The target is a DUF1893 domain-containing protein from unclassified bacteria.

Target sequence: MKEWQEKIDDLQQAGLTLQVEKAGRVIFASAEPMLKPLLLCLQRRRSDMAGATVIDKIVGRAAAYLCVEGKVAEVITPLASHGAQEVLQQAGIPLQAQRVVAQIMNRDNTGPCPMEQLAGQARSAEEFYQALSARIAVKQAQE

Starting minibinder: SNSNMTPEELLEEMDRTAERYRAYKRGDISIKEFFAGMSPSSKGYMIAALAIERGVEPEEIRRLL

A model of the two together, with the target as the first chain:
């Protein structure tokens, strides 16, 4: 058993990096890599994301902050970082992870990757989200 | 001050990595070509992501760099 582990298997079989579910329905899904799918879900589907289950391929501190900002009900992932555990525990959001690592590493395996470095500098989910969303808000205004 | 990537730079890099990833998944480029042209800022994440996708340890992916 196994329910949350089956969600991970389903994500991988579907070739997805992110699936967001609420009340038995898929409200958002993506096969795109990195943090942008979760960021877009938060920006475009915020009300639907509240109370949802997030299944994400990799959950570091950055992804955890976006889940907190989105007020999700739980997070399921094959790989999480200690920073993700800290952020989600602080917010009272359950995390189910197959593996936990100290941090999501950079190319040279010497420290956190650049997105995790940015998330580590933020003092809250709101601060982190605002840092990223300012770029997207400028782009939307130009369209 | 140290050279930290800005949020804008990280978002732009995510877009470039996504385009390269789609080319890799279509078979337009090999895994070696995918990593060779990838910004250092994306390589760590993509090593972990592909290791999960293939059910292998990250070290096996790193050997392809």
């Amino acid at each position: 058993m196994k329910e949350w582990q089956e969600k991970i298997d389903d994500l991988q079989q579907a070739g997805l990096t992110l699936q967001v579910e609420k009340a038995g329905r898929v409200i958002f899904a993506s096969a795109e890599p990195m943090l942008k799918p979760l960021l877009l879900c938060l920006q475009r589907r915020r009300s639907d994301m509240a109370g949802a289950t997030v299944i994400d391929k990799i959950v570091g501190r950055a992804a955890a902050y976006l889940c907190v900002e989105g007020k999700v009900a739980e997070v399921i992932t094959p790989l999480a970082s200690h920073g993700a555990q800290e952020v989600l525990q602080q917010a009272g959001i359950p995390l189910q992870a197959q593996r936990v690592v100290a941090q999501i590493m950079n190319r040279d395996n010497t420290g956190p990757c650049p997105m995790e470095q940015l998330a580590g500098q933020a003092r809250s989910a709101e601060e982190f989200y605002q840092a990223l969303s300012a770029r997207i808000a400028v782009k939307q205004a130009q369209e | 001050s140290n050279s930290n990537m800005t949020p804008e730079e990280l978002l732009e890099e995510m877009d470039r990595t996504a385009e390269r990833y789609r080319a890799y998944k279509r078979g337009d480029i090999s895994i070696k070509e995918f990593f060779a042209g990838m910004s250092p800022s994306s390589k760590g994440y993509m090593i972990a992501a592909l290791a999960i996708e293939r059910g292998v340890e990250p070290e096996e992916i790193r050997r392809l760099l």

All structures and binding outcomes here are computed predictions, and none has been measured.

Is it true that changing the binder's methionine 14 to glutamate and serine 41 to glycine makes it bind more poorly than the starting design?

Prediction: No, it binds more strongly, and this variant becomes the best design so far. In the binder's first helix, Met14 rests against the target's Met34, Leu35, Lys36 and Met115. Glu14 gives up Met115 but hydrogen bonds to the backbone of Leu35 and Lys36. These residues begin a target helix, where free backbone NH groups tend to welcome a carboxylate. In the binder's third helix, Gly41 only grazes target Pro114, which Ser41 leaned on. The new hydrogen bonds are a plausible source of the gain, though the two mutations arrive together.

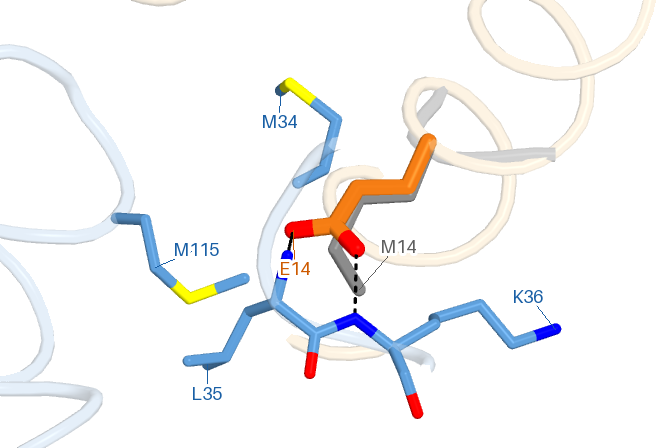
Methionine 14 to glutamate, with the old side chain in gray, the new one in orange, and target Met34, Leu35, Lys36 and Met115 in blue. Here and below, any dashes link polar atoms that lie close in one sampled model; the text follows the consensus of the predictions, so the two can differ.

What happens when the binder carries glutamate 14 to tyrosine and aspartate 15 to glutamate?

Prediction: Binding probably deteriorates sharply, and both mutations are dropped. Tyr14 still hydrogen bonds to the backbone of target Leu35 and Lys36, and Glu15 keeps the salt bridge that Asp15 made with Lys36. However, the whole binder shifts, and its Leu11 leaves target Lys36 and Leu39. Perhaps the bulky ring can reach that backbone only by displacing its surroundings.

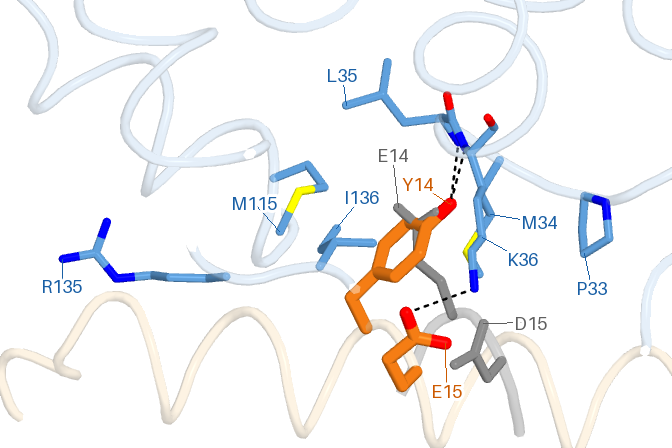
Glutamate 14 to tyrosine and aspartate 15 to glutamate, near target Met34, Leu35, Lys36 and Met115.

Suppose glutamate 14 to alanine and tyrosine 45 to alanine were introduced. What would happen to binding?

Prediction: It would probably weaken greatly, so neither is kept. Before the change, the binder's Glu14 bonds to the backbone of target Leu35 and Lys36, while its third-helix Tyr45 bonds to the backbone of target Met34 and lies against Met34 and Ile58. Alanine's methyl group can make none of those hydrogen bonds. The variant cannot be placed reliably on the target, which suggests that at least one of these side chains is an anchor.

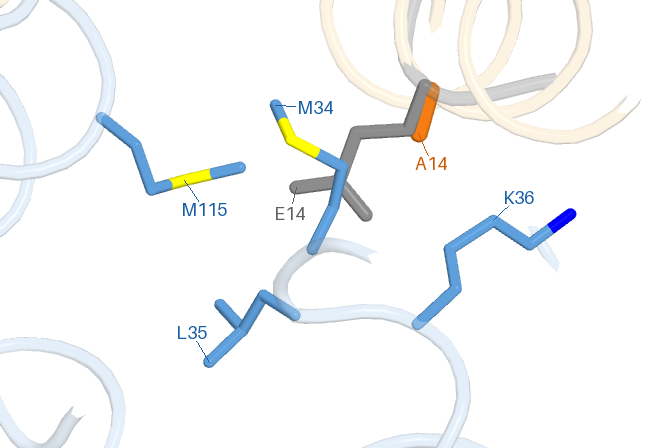
Glutamate 14 to alanine, laid onto the earlier design's pose beside target Met34, Leu35, Lys36 and Met115.

Does glutamate 12 to proline hurt or help?

Prediction: It hurts, and Glu12 stays. This binder residue has no lasting contact with the target, and Pro12 merely brushes target Arg135. Its neighbors feel the change: binder Glu8 loses Arg135, and Leu11 trades target Lys36 and Leu39 for Met115. Proline lacks the backbone NH that holds a helix together, so a distorted first helix is a likely cause.

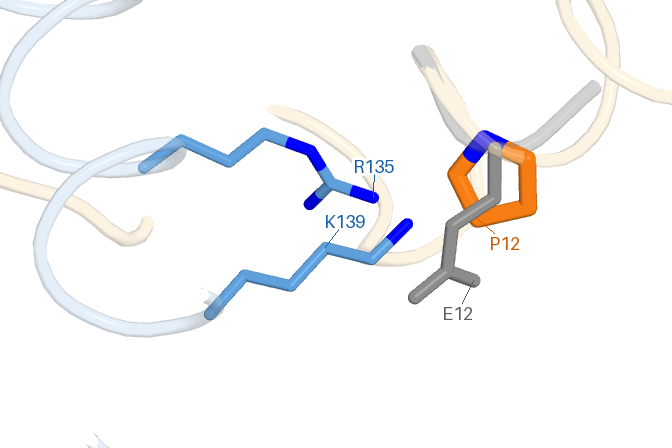
Glutamate 12 to proline, with target Arg135 and Lys139.

Does asparagine 2 to aspartate improve binding, or is it a liability?

Prediction: Neither; it is neutral and is not adopted. Asn2, in the binder's opening loop, only skims target Gln117, and Asp2 finds no regular partner. There seems to be little here to lose.

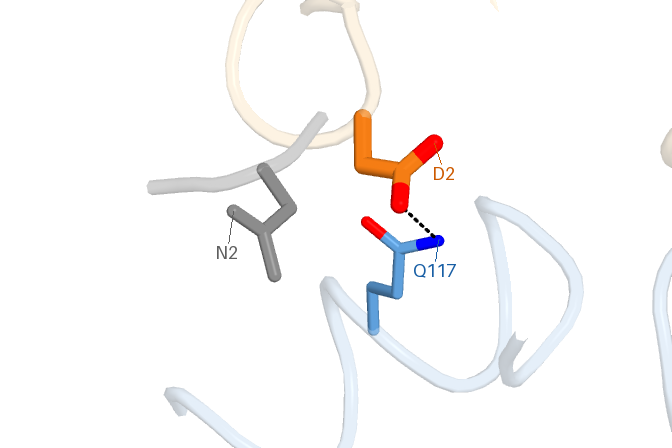
Asparagine 2 to aspartate, with target Gln117.

Would a colleague be right to expect poorer binding from leucine 10 to tyrosine plus glutamate 14 to aspartate than from the best design so far?

Prediction: Yes, much poorer, and the pair is discarded. The binder's Tyr10 covers the same target residues as Leu10, namely Pro114, Met115 and Leu118. Asp14, though, touches only target Met34 and loses the backbone hydrogen bonds to Leu35 and Lys36. Aspartate has glutamate's charge but is one carbon shorter, so reach appears to matter. The larger ring at position 10 may share the blame.

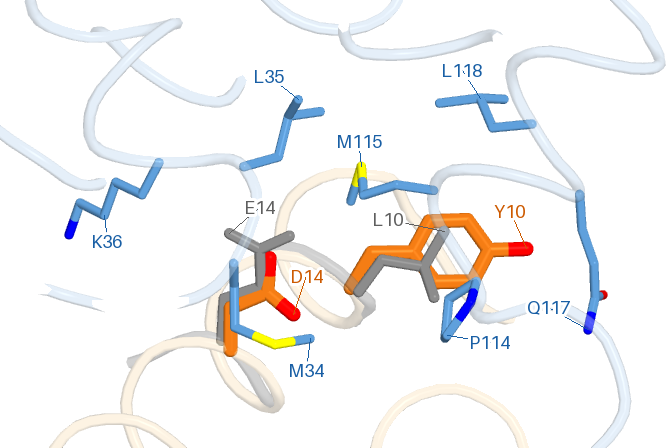
Leucine 10 to tyrosine and glutamate 14 to aspartate, among target Met34, Leu35, Lys36, Pro114, Met115 and Leu118.

What happens to binding with leucine 11 to isoleucine and alanine 48 to phenylalanine?

Prediction: It probably stays level, and the best design so far is unchanged. The binder's Leu11 nestles among target Lys36, Leu39, Leu132 and Ile136, whereas Ile11 reaches only Ile136. In the third helix, Ala48 hardly meets the target, while Phe48 settles against its Leu79 and Ile104. A loss at one hydrophobic patch may cancel a gain at the other.

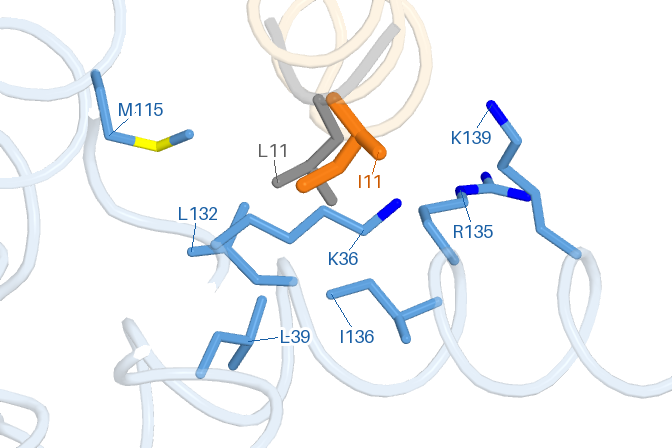
Leucine 11 to isoleucine, facing target Lys36, Leu39, Leu132 and Ile136.

Suppose the binder took on lysine 43 to arginine and isoleucine 52 to leucine. How would binding respond?

Prediction: Probably with little change, so neither is carried forward. Both sit in the third helix. Lys43 lies close to the like charge of target Arg107, while Arg43 makes only faint contact with target Asp108. Leu52 fills the same patch as Ile52, formed by target Lys57, Ile58, Pro78 and Leu79, which seems to accept either branched side chain.

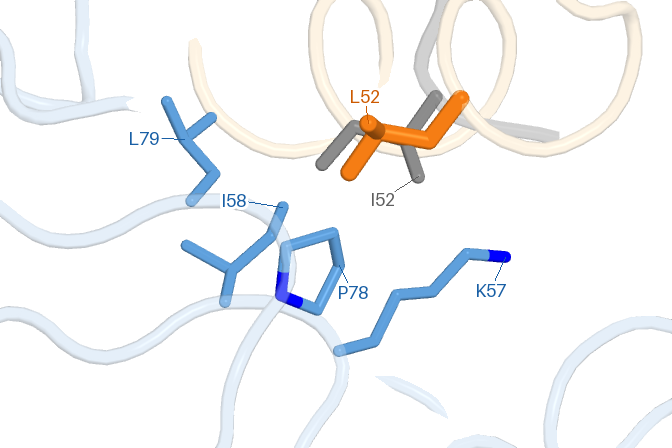
Isoleucine 52 to leucine, against target Lys57, Ile58, Pro78 and Leu79.

Do proline 7 to tryptophan and tyrosine 45 to leucine hurt or help?

Prediction: They hurt badly, and both are rejected. In the first helix, Pro7 touches target Leu118 and Ala131, and Trp7 extends this to Phe128, Leu132 and Arg135. Yet the binder's Leu11 comes away from target Lys36 and Leu39. Its Leu45 still meets target Met34 and Ile58 but cannot make tyrosine's hydrogen bond to the Met34 backbone. Crowding by tryptophan, the loss of tyrosine, or both could be responsible.

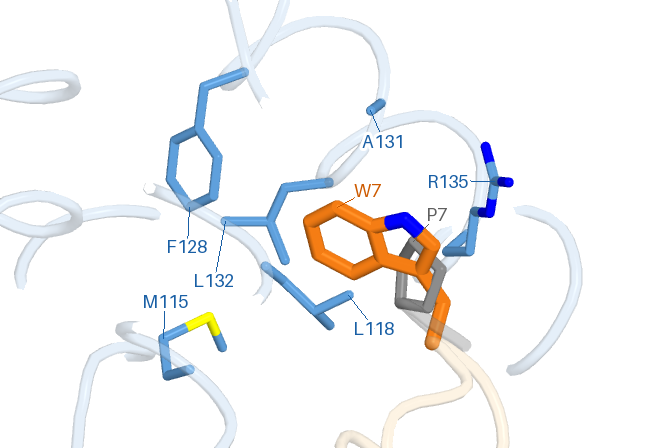
Proline 7 to tryptophan, with target Leu118, Phe128, Ala131, Leu132 and Arg135.

Is leucine 10 to asparagine an improvement or a liability?

Prediction: Neither, and Leu10 remains. The binder's Asn10 stays against target Pro114 and Met115, lets go of Leu118 and adds a hydrogen bond to the Met115 backbone. That polar bond may make up for the lost hydrophobic contact.

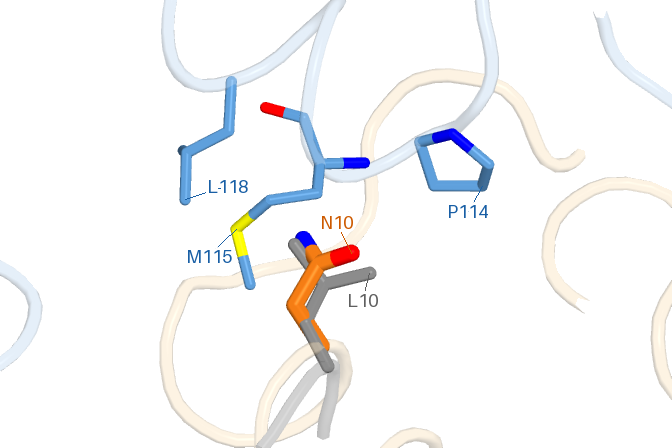
Leucine 10 to asparagine, beside target Pro114, Met115 and Leu118.

Is it true that the glutamate 8 to isoleucine variant binds more poorly than the best design so far?

Prediction: No, binding is comparable, and Glu8 is retained. Either side chain at this first-helix position leans on target Arg135. Glutamate forms no salt bridge there, which may be why removing its charge costs so little.

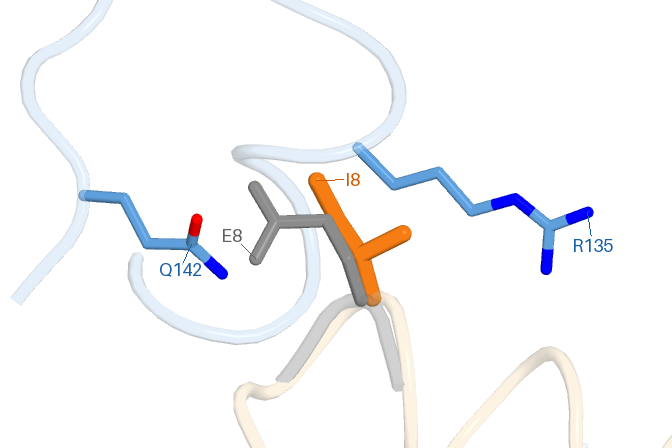
Glutamate 8 to isoleucine, with target Arg135 and Gln142.

What happens when the binder carries serine 3 to alanine and glutamate 14 to methionine?

Prediction: Binding probably deteriorates, and the variant is set aside. Restoring the binder's Met14 recovers contact with target Met115 but forfeits the backbone hydrogen bonds to Leu35 and Lys36. In the opening loop, Ala3 also loses the hydrogen bond between the Ser3 backbone and target Gln117. Either loss could matter, but the result mirrors the first variant and fits a preference for glutamate at position 14.

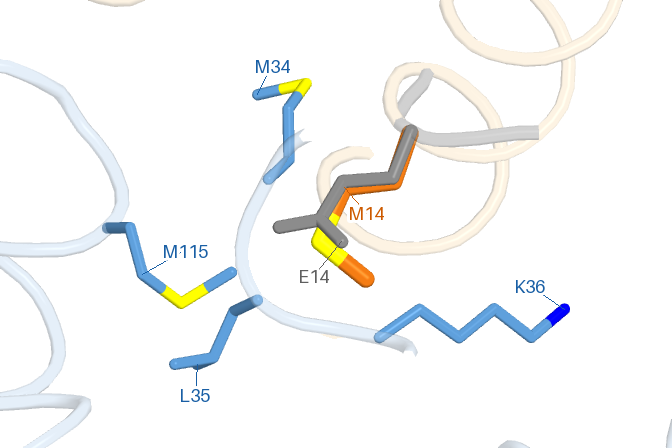
Glutamate 14 to methionine, near target Met34, Leu35, Lys36 and Met115.

Suppose glutamate 12 to lysine and tyrosine 21 to tryptophan were introduced. What would binding do?

Prediction: It would probably change very little, and neither is kept. Like Glu12, the binder's Lys12 stays clear of the target, and Trp21 lies on target Pro33 just as Tyr21 does. Aromatic faces pair well with proline rings, and either seems to serve. Tolerance of helix-friendly lysine also suggests that the trouble with Pro12 lies in its backbone rather than in the lost negative charge.

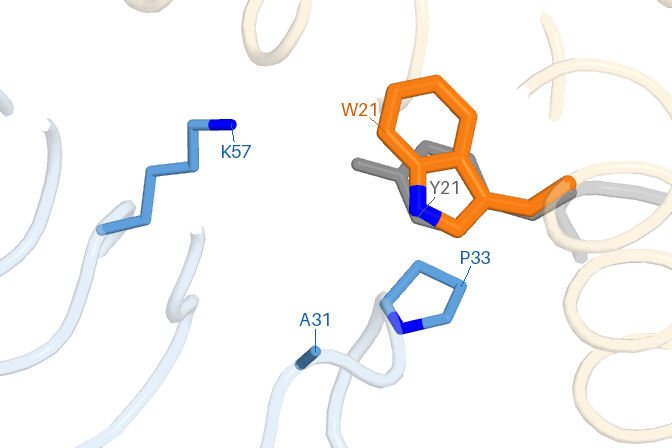
Tyrosine 21 to tryptophan, with target Ala31, Pro33 and Lys57.

Does serine 3 to glycine hurt or help?

Prediction: Neither, so Ser3 stays. The binder's backbone hydrogen bond to target Gln117 fades to a glancing contact, as it does with alanine. Since that bond looks dispensable, the earlier setback with Ala3 and Met14 more likely comes from position 14.

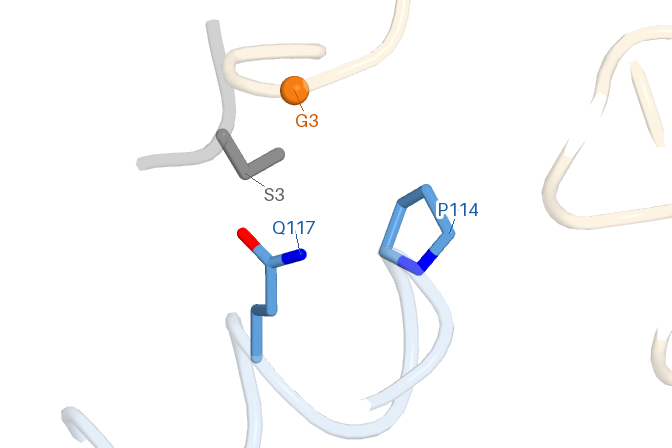
Serine 3 to glycine, near target Pro114 and Gln117.

Do serine 42 to asparagine and alanine 48 to histidine improve binding, or are they a liability?

Prediction: They improve it, and both join the best design so far. The two original third-helix residues scarcely reach the target. Asn42 now rests on target Met34, while His48 lies against target Leu79 and Ile104 and hydrogen bonds to the Met105 backbone. Histidine offers a ring, as Phe48 did, plus a polar nitrogen, which may suit a greasy patch edged by exposed backbone. The binder's Lys43 also moves away from the like-charged target Arg107. Neither mutation can be given sole credit.

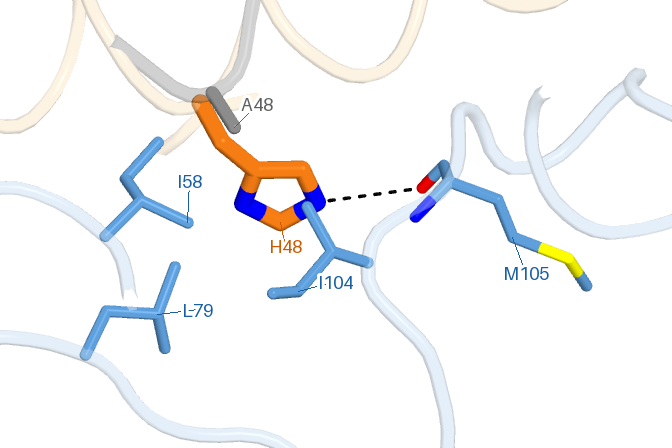
Alanine 48 to histidine, among target Ile58, Leu79, Ile104 and Met105.

Would a colleague be right that threonine 17 to isoleucine binds more poorly than the best design so far?

Prediction: No, it binds more strongly, and the mutation is carried forward. Both side chains sit in the first helix against target Met34. Isoleucine keeps threonine's branched shape but replaces the hydroxyl with a larger hydrocarbon group, probably a better match for nonpolar methionine. The binder's Tyr45 also picks up target Cys113. With only one mutation, the predicted gain belongs to this change.

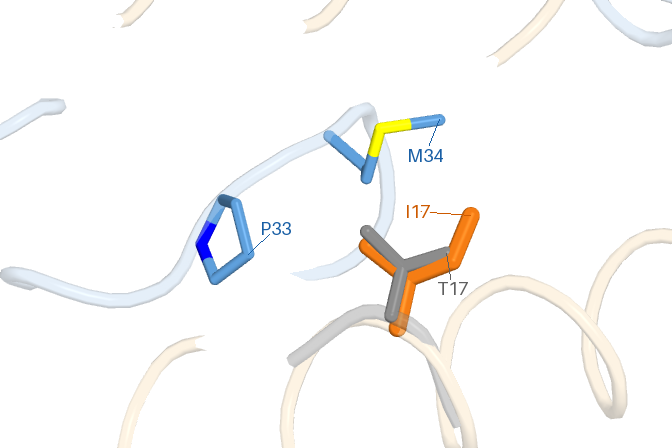
Threonine 17 to isoleucine, beside target Pro33 and Met34.

What happens to binding with arginine 22 to tyrosine and proline 40 to aspartate?

Prediction: It probably stays level, and the pair is not adopted. In the first helix, Arg22 forms a salt bridge with target Glu32, which Tyr22 replaces with a hydrogen bond to that residue's backbone. In the third helix, Asp40 bonds to target Asn106, where Pro40 had no stable partner. Meanwhile the binder's Asp15 ends up near the like charge of target Glu32, so gains and costs may balance.

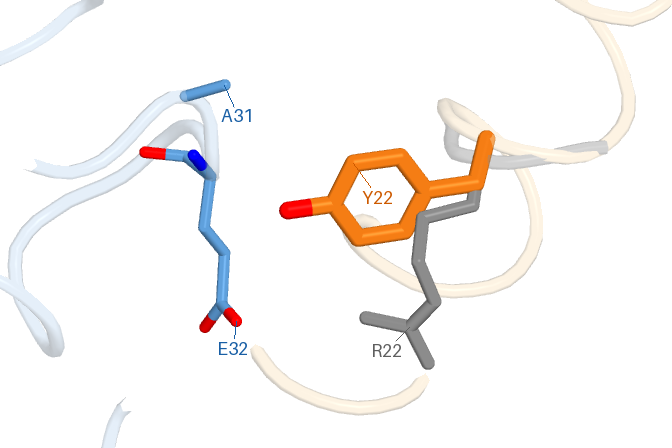
Arginine 22 to tyrosine, with target Ala31 and Glu32.

Suppose glutamate 8 to aspartate and arginine 62 to glutamate were introduced. What would happen?

Prediction: Probably little at all, and the best design so far stands. The binder's Asp8 loses an already faint contact with target Arg135. In the fourth helix, Glu62 only brushes target Asn106, to which Arg62 hydrogen bonds. These polar contacts appear to contribute little.

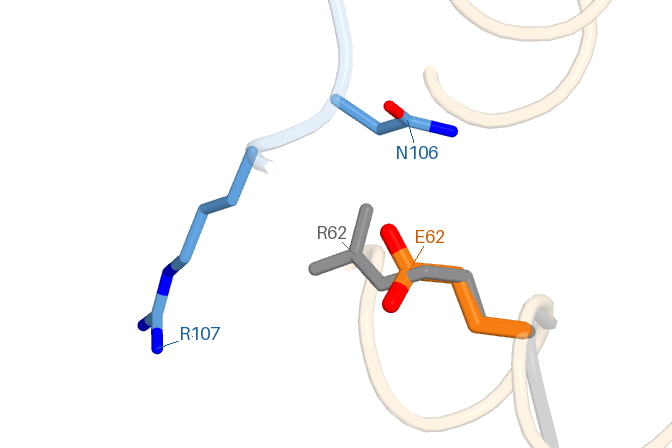
Arginine 62 to glutamate, near target Asn106 and Arg107.

The best design overall combines methionine 14 to glutamate, threonine 17 to isoleucine, serine 41 to glycine, serine 42 to asparagine and alanine 48 to histidine. It is predicted to bind far better than the starting design, and its interface is modelled with confidence.

Final sequence: SNSNMTPEELLEEEDRIAERYRAYKRGDISIKEFFAGMSPGNKGYMIHALAIERGVEPEEIRRLL

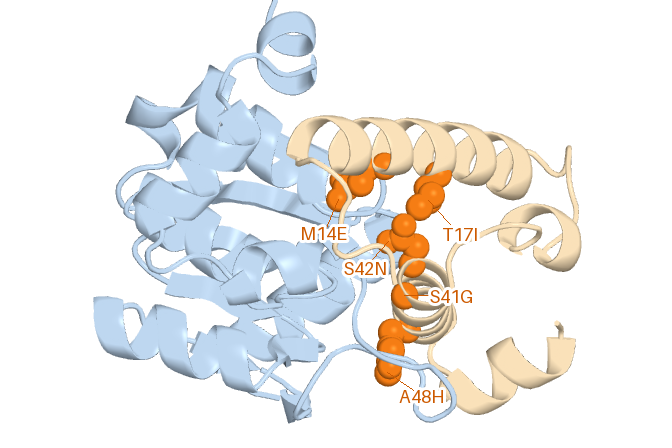
The final complex, with the target in pale blue, the binder in pale orange and the side chains that differ from the start as orange spheres.

What does this target want from a binder? The predictions favor an interface built around the target's stretch from Pro33 to Lys36. At binder position 14 they favor glutamate, which reaches the backbone of Leu35 and Lys36. Variants with methionine, tyrosine, alanine or aspartate there all fare worse, although each also differs at a second position. They favor surrounding target Met34 with a hydrophobic isoleucine at 17 and, less certainly, tyrosine at 45, while an aromatic ring at 21 covers target Pro33.

Along the binder's third helix, the predictions favor Asn42 and His48 together, with a branched hydrophobic residue at 52 against target Ile58 and Leu79. Along the first, Pro7, Leu10 and Leu11 cover the hydrophobic surface around target Met115, Leu118 and Leu132, and Asp15 pairs with target Lys36. Binder positions 2, 3, 8, 22, 40, 43 and 62 tolerate changes, and position 10 accepts asparagine. The things to avoid are proline in the middle of the first helix, replacing Glu14 or Tyr45, and probably bulky rings at 7 or 14, which touch more of the target yet appear only in variants with much weaker predicted binding.